Q: The target is L-asparaginase from Xanthomonadales, possibly a single domain of it: MNATRQAIAKAMDDSAAAWTAGDLDGFMRLYEDAPTTRYINAHGMVTGYAAIRAAYAPRFSAATGKPMGKLRLELIDVQQLGPQHAFVIGRYHLAQPDGSEATGITTLLFHAHDGQWHIVVDHTS

The starting nanobody, numbered sequentially along its chain, is: QVQLQESGGGLVQAGGSLRLSCAASGSLSSFDAMGWYRQAPGKQRELVAAISSQGGTDYANSVKGRFTISRDNAANTVYLQMNSLKPEDTAVYYCNVARFGSYRDTEFYWGQGTQVTVSS

In silico complex, binder last:
């Protein structure tokens, strides 16, 4: 449990740092590269790693002129459901240069492969 | 719901040109980003070119200097001018528009795609 929490926390921290740096591939590394991986938000569900990456790509484009902001992912709870699956509750904190901040809850199902934890279902509000 | 319709694809000889059009059923000015992506068989969909509501542009390195994205807000249309085409540009090209929320609350729409085939 402690080692699993630490590995998941590390993976989430690395993804947050990649977002902050404008590194789409680094951010996406947290997601499992599979056709069944899901991302859910208020507008619907996106299925498949490639589709999720494509949904995020416009936000990372330098063309927008919109700063990425400083992302921090807070790990609230980790419930290991089996040897290779964990249910995670987190909170995102996104600070923008203008002083505004957005926050919300992210609910994640992780799958472990070769000792590496990846998101297979992401619901972020 | 926004609907996007791509046109202008087809078969072209290497070194040739094509102009892709993407007609939107709603106002383009309501979106933060518009763009063209492509997907070759067995590969992931990748950015080709993007243009923001404020006019900023972004291009994949492989197409810089050959492709130009533009938009006409009055016509609700996004264009991709593709010059000096190469066989490696062969793919299905998809139009995309996106409206960003505070974080990962992105609203986005895709067209059905148009095939571009570049013969050597």
């Amino acid at each position: 449990m402690n080692a699993t929490r630490q590995a998941i926390a590390k993976a989430m921290d690395d993804s947050a740092a990649a977002w902050t740096a404008g590194d789409l591939d680094g951010f996406m590394r947290l997601y499992e590269d599979a056709p069944t991986t899901r991302y859910i938000n208020a507008h619907g569900m996106v299925t498949g790693y490639a589709a999720i990456r494509a949904a995020y790509a416009p936000r990372f484009s330098a063309a927008t002129g919109k700063p990425m902001g400083k992302l921090r992912l807070e790990l609230i709870d980790v419930q290991q459901l089996g040897p290779q699956h964990a249910f995670v509750i987190g909170r995102y904190h996104l600070a923008q240069p203008d002083g505004s901040e957005a926050t919300g809850i992210t609910t994640l199902l992780f799958h472990a492969h070769d000792g590496q934890w990846h998101i297979v279902v992401d619901h972020t509000s | 719901q926004v609907q996007l319709q791509e046109s202008g694809g087809g078969l072209v000889q290497a070194g040739g040109s094509l102009r892709l059009s993407c007609a939107a059923s709603g106002s383009l000015s309501s979106f933060d980003a518009m763009g063209w992506y492509r997907q070759a068989p067995g590969k992931q969909r990748e950015l080709v070119a993007a243009i923001s509501s404020q006019g900023g542009t972004d291009y994949a390195n492989s197409v810089k200097g050959r492709f130009t994205i533009s938009r006409d807000n009055a016509a609700n249309t996004v264009y991709l001018q593709m010059n000096s085409l190469k066989p490696e540009d062969t793919a299905v090209y998809y139009c995309n528009v996106a409206r960003f929320g505070s974080y990962r609350d992105t609203e986005f729409y895709w067209g059905q795609g148009t095939q571009v085939t570049v013969s050597s």

A: All structures and outcomes here are inferred by computation, not measured.

Q: What does Asp58→Ser do in the nanobody's CDR2?

A: Predicted affinity decreases. Asp58 hydrogen-bonds to the target's Ser61 and Ala62 backbone and rests against Ala63. Serine is shorter and uncharged, so it may not sustain those bonds, and the model finds no reliable pose.

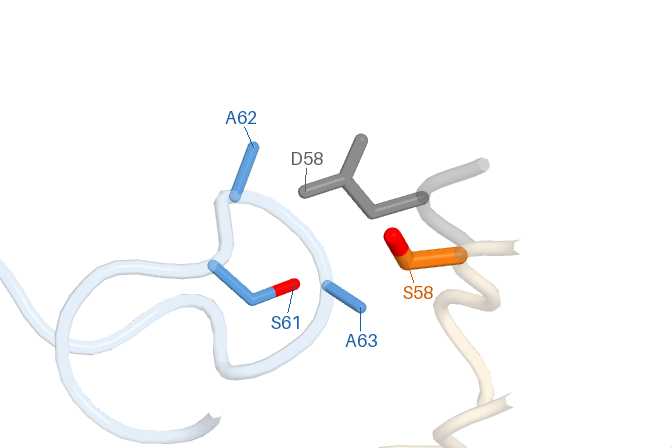
Asp58→Ser beside target Ser61, Ala62 and Ala63, with the old side chain gray, the new one orange and target residues blue. Throughout, dashed lines are the polar contacts of just the one model drawn; only those that persist from model to model count as bonds in the text.

Q: What about Tyr103→Ile, Asp105→Glu and Phe108→Met in CDR3?

A: The design ranks far worse. In the template, the best design so far, Tyr103 nestles among target Trp19, Leu71, Tyr92, Leu94 and Thr124, Asp105 hydrogen-bonds to His43, and Phe108 covers Val46 and Ala55. The variant has no dependable pose, so the blame cannot be divided.

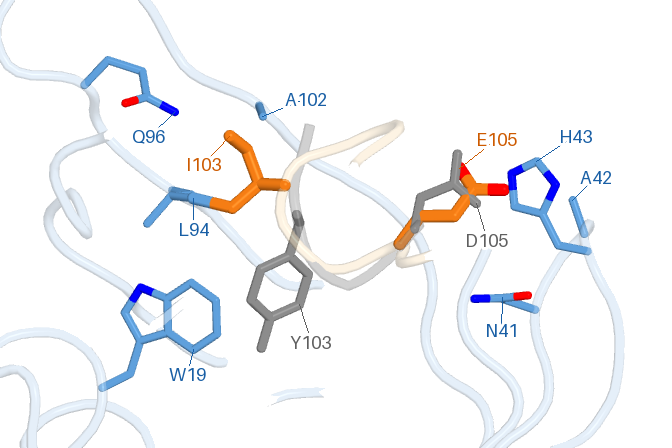
Tyr103→Ile and Asp105→Glu near target Trp19, His43 and Leu94.

Q: And Phe100→Tyr, Arg104→Gly and Thr106→Val, also in CDR3?

A: Predicted affinity is higher, and this becomes the template. Tyr100 keeps the contacts with target Pro58 and Arg59, trades Thr64 for Lys66, and adds a hydrogen bond to the Ala55 backbone. Val106 keeps its backbone bond to Asn41 and adds nonpolar contact with Ala55 and Tyr56.

Gly104 gives up arginine's hydrogen bonds to target Tyr31 and Tyr56 and its salt bridge with Asp122, but retains the backbone bonds to Tyr39 and Asn41. This step alone cannot show which mutation helps.

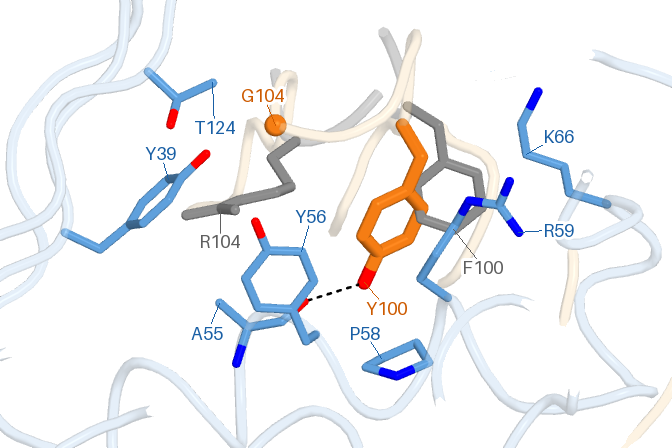
Arg104→Gly and Phe100→Tyr with target Tyr39, Ala55, Tyr56, Pro58 and Arg59.

Q: How does Asp32→Glu in CDR1 fare with Gly104→Leu and Glu107→Lys in CDR3?

A: It ranks worse. Glu32 keeps the salt bridge to target Lys66 but loses the packing against it, and Lys107 touches His43 as glutamate does. Leu104 adds contact with Phe27, Tyr39, Tyr56 and Thr124, so the contacts offer no clear explanation.

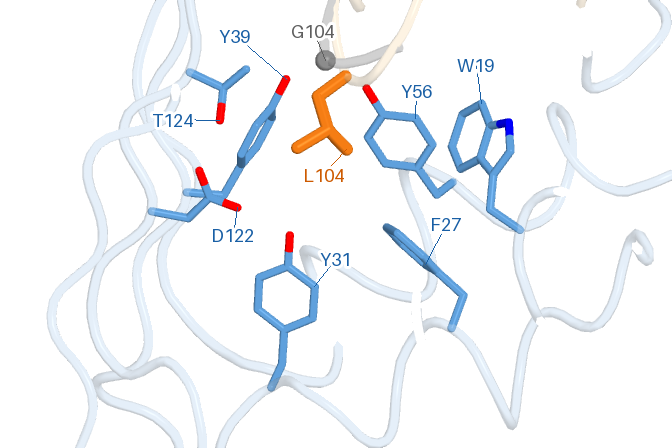
Gly104→Leu among target Phe27, Tyr39, Tyr56 and Thr124.

Q: What happens with Ala33→Ile, Thr57→Pro and Asp105→Gly, one in each CDR?

A: Predicted affinity is much lower. Ala33 only grazes target Pro58 and Thr64, and Thr57 grazes Ala63, while Asp105 bonds to His43. No reliable pose emerges. Added bulk, a constrained backbone or the missing carboxylate could each be responsible.

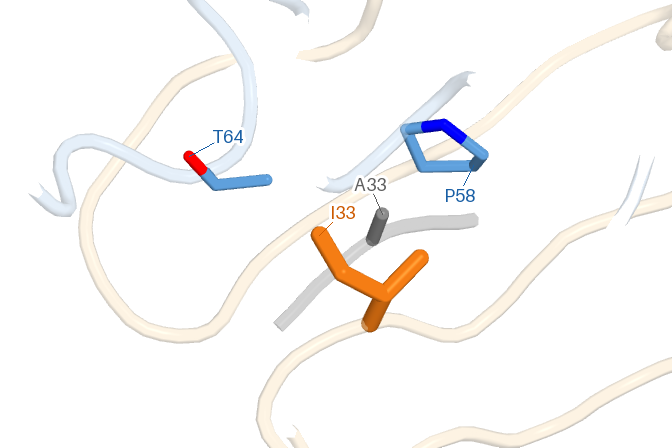
Ala33→Ile beside target Pro58 and Thr64.

Q: What does Phe108→Gln in CDR3 do alone?

A: It is predicted to be advantageous and joins the template. Phenylalanine lies against target Val46 and Ala55, whereas glutamine only brushes them. Lighter contact does not explain the gain, though a flexible polar side chain may suit this spot better than a rigid ring.

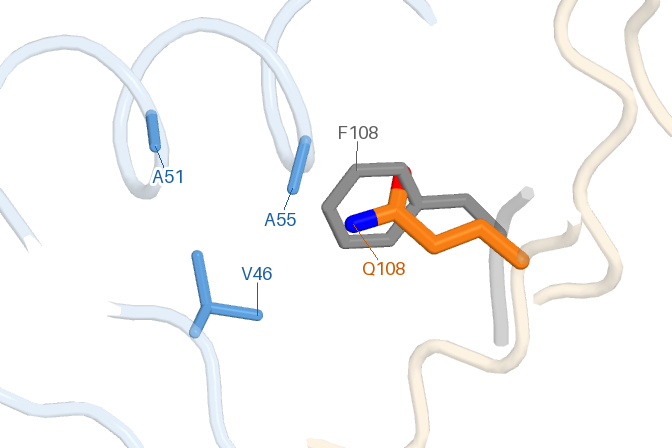
Phe108→Gln near target Val46, Ala51 and Ala55.

Q: What about Ser102→Met, Tyr103→Leu and Asp105→Ser in CDR3?

A: The design is far less likely to bind, by the model. These mutations remove the side chains that hydrogen-bond to target Tyr92 and His43, along with the ring that fills the pocket around Trp19 and Phe27. Without a trustworthy pose, their effects cannot be separated.

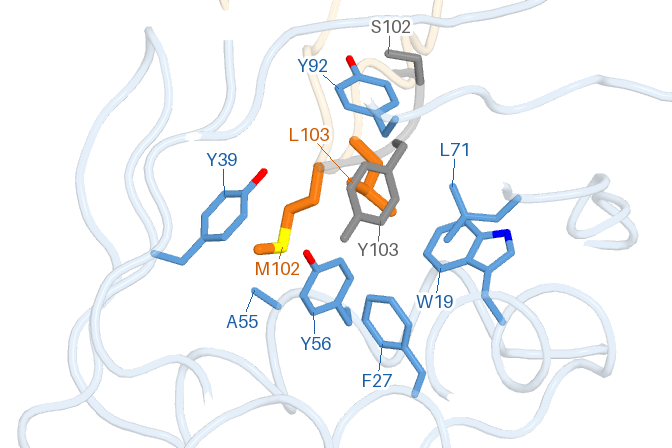
Tyr103→Leu and Ser102→Met with target Trp19, Phe27, Leu71 and Tyr92.

Q: And Ser102→Tyr by itself?

A: Predicted affinity is lower. Serine hydrogen-bonds to target Tyr92, while tyrosine leans on target Ala102 instead. The small polar contact appears to be worth more than the new packing.

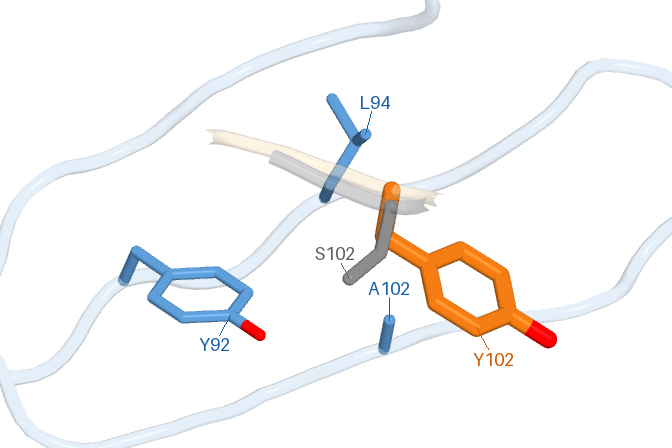
Ser102→Tyr near target Tyr92, Leu94 and Ala102.

Q: What does Ser52→His do in CDR2?

A: Predicted affinity increases, so His52 is carried forward. Serine bonds to the target's Ala63 backbone and touches Thr64. Histidine loses that bond but spreads its ring across Pro58, Ala63 and Thr64, and the broader coverage plausibly compensates. The nanobody's Asp32 also pairs with target Lys66 in this model.

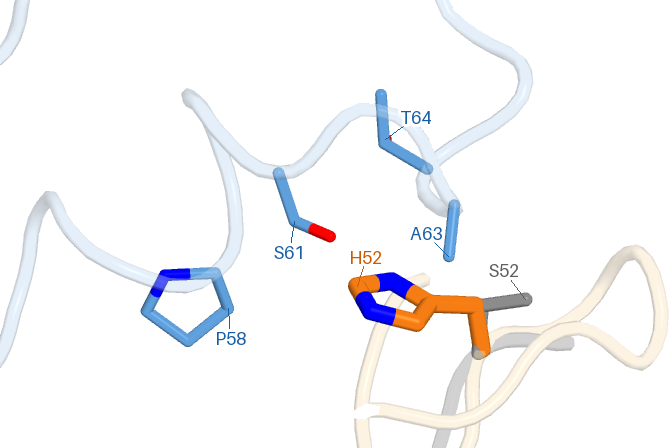
Ser52→His with target Pro58, Ser61, Ala63 and Thr64.

Q: How about Asp32→Pro in CDR1?

A: It is predicted to be severely damaging. Aspartate forms a salt bridge with target Lys66, whereas proline makes no lasting contact. The nanobody's Gly101 takes over the backbone bond to Lys66 from Tyr100, and His52 loses target Thr64. Both the lost charge and an altered loop shape may contribute.

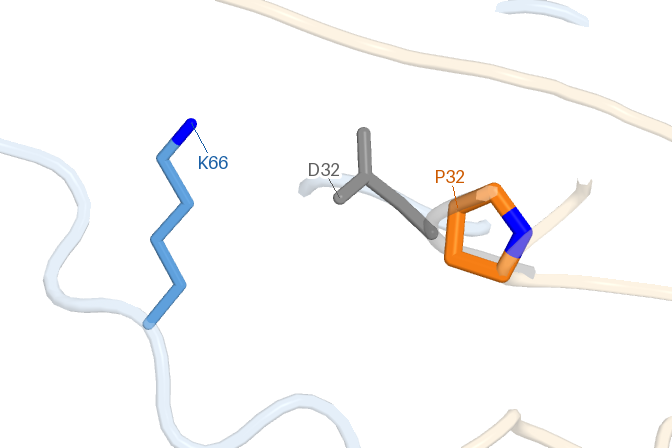
Asp32→Pro beside target Lys66.

Q: What comes of Gly56→Met in CDR2 with Tyr103→Val and Glu107→His in CDR3?

A: The combination ranks far worse. Met56 makes firmer contact with target Ala63, and His107 adds Gly44 to the His43 contact. Val103 gains backbone bonds to target Tyr39 and Tyr56 but no longer reaches Phe27, Leu73, Leu94 or Thr124. An underfilled pocket is a likely cause, although Asp32 also loses its salt bridge.

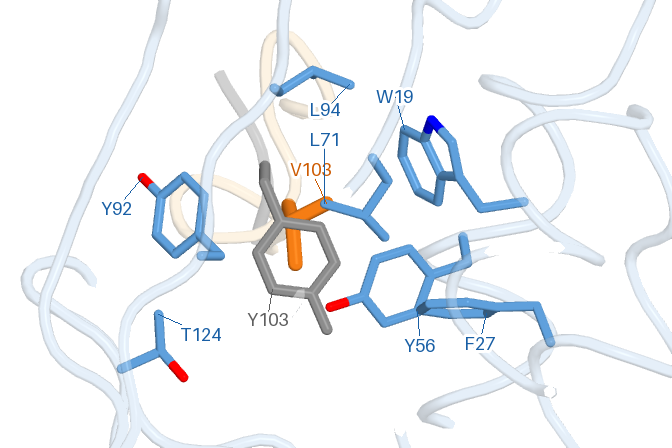
Tyr103→Val among target Trp19, Phe27, Leu71, Tyr92 and Leu94.

Q: And Gln54→Val in CDR2 with Tyr103→His and Asp105→Tyr in CDR3?

A: Predicted affinity decreases sharply. Position 54 stays at the fringe, but the pose shifts. His103 leaves the pocket and bonds to the target's Tyr92 backbone, while Tyr105 abandons His43 for Trp19, Phe27, Tyr56 and Leu71. A tyrosine thus still occupies the pocket, but Tyr100 loses target Ala55 and Pro58, and Gly104 loses its bond to Tyr39.

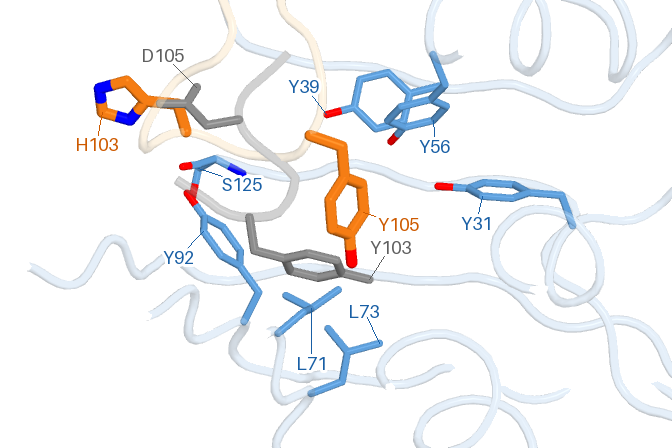
Tyr103→His and Asp105→Tyr near target Tyr56, Leu71 and Tyr92, with the old binder laid onto the new pose.

Q: What about His52→Leu and Asp58→Thr in CDR2 with Gly104→Leu in CDR3?

A: This design is less likely to bind, by the model. Leu52 keeps target Pro58 and Ala63 but loses Thr64, and Thr58 drops the bond to Ser61. Leu104 again adds contact around Phe27 and Tyr56. Both designs with Leu104 rank worse, though neither isolates it.

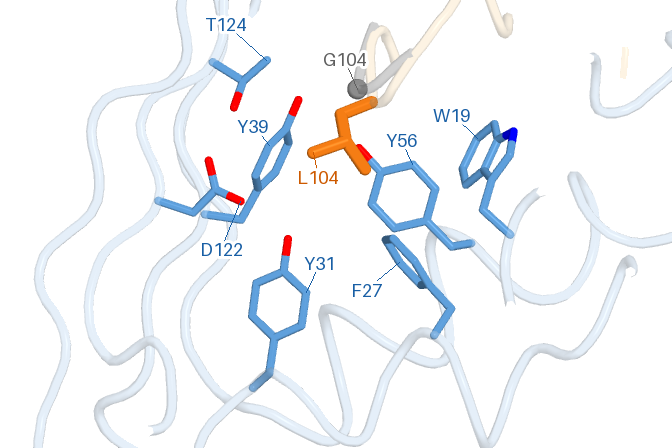
Gly104→Leu with target Phe27, Tyr39, Tyr56 and Thr124.

Q: What does the reversal Tyr100→Phe do in CDR3?

A: Predicted affinity is lower. The ring still lies against target Pro58 and Arg59, and the backbone still bonds to Lys66, but the bond to the Ala55 backbone disappears. Since only the hydroxyl differs, that bond probably matters.

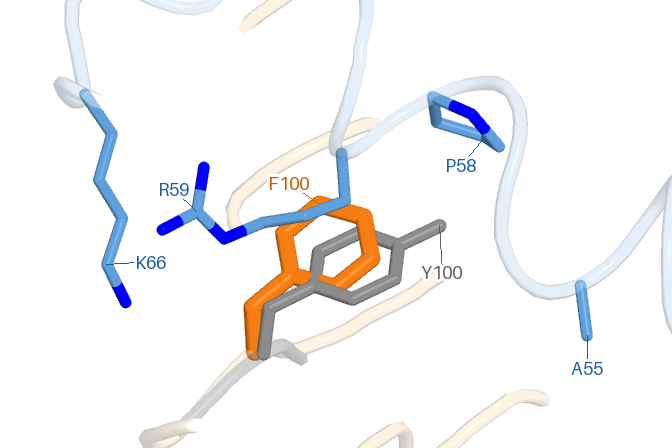
Tyr100→Phe with target Ala55, Pro58, Arg59 and Lys66.

Q: And Tyr103→His alone?

A: It ranks far worse. Tyrosine contacts target Trp19, Phe27, Leu71, Leu73, Tyr92, Leu94 and Thr124, while histidine yields no reliable pose. Its smaller, more polar ring probably suits this greasy pocket poorly.

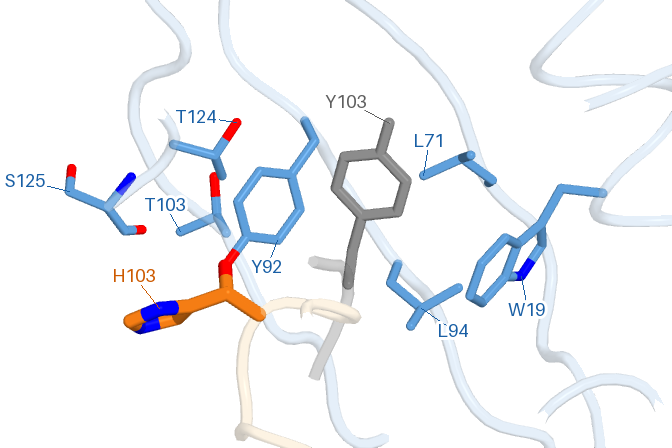
Tyr103→His near target Trp19, Leu71, Tyr92, Leu94 and Thr124.

Q: Which design is best overall?

A: The template carrying Ser52→His, Phe100→Tyr, Arg104→Gly, Thr106→Val and Phe108→Gln ranks far better than the start and has a confidently modelled interface: QVQLQESGGGLVQAGGSLRLSCAASGSLSSFDAMGWYRQAPGKQRELVAAIHSQGGTDYANSVKGRFTISRDNAANTVYLQMNSLKPEDTAVYYCNVARYGSYGDVEQYWGQGTQVTVSS

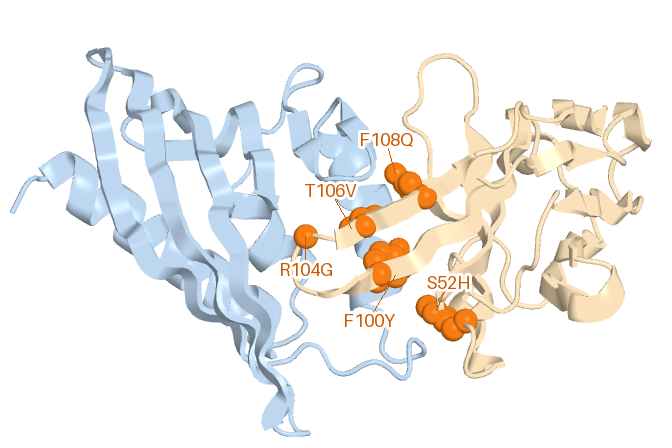
The final complex, with the target pale blue, the nanobody pale orange and side chains that differ from the start as orange spheres.

Q: What does this target want from a binder?

A: The predictions favor a large aromatic at binder position 103, filling the pocket around target Trp19, Phe27, Leu71 and Tyr92. Every design replacing Tyr103 with something smaller ranks far worse, though only histidine is tested alone. They also favor Tyr100, with its ring on target Pro58 and Arg59 and its hydroxyl at the Ala55 backbone.

Gly104 and Val106 supply backbone bonds to target Tyr39 and Asn41, though neither is tested separately. Around this core, the model prefers Asp32 facing target Lys66, Asp58 facing Ser61, Ser102 facing Tyr92, His52 across Pro58, Ala63 and Thr64, and glutamine over phenylalanine at 108. Asp105 at target His43 seems worth keeping, but it only ever changes alongside other residues.

The predictions argue against proline at 32, serine at 58, tyrosine at 102 and, less certainly, leucine at 104. Extra contact alone does not ensure higher predicted affinity.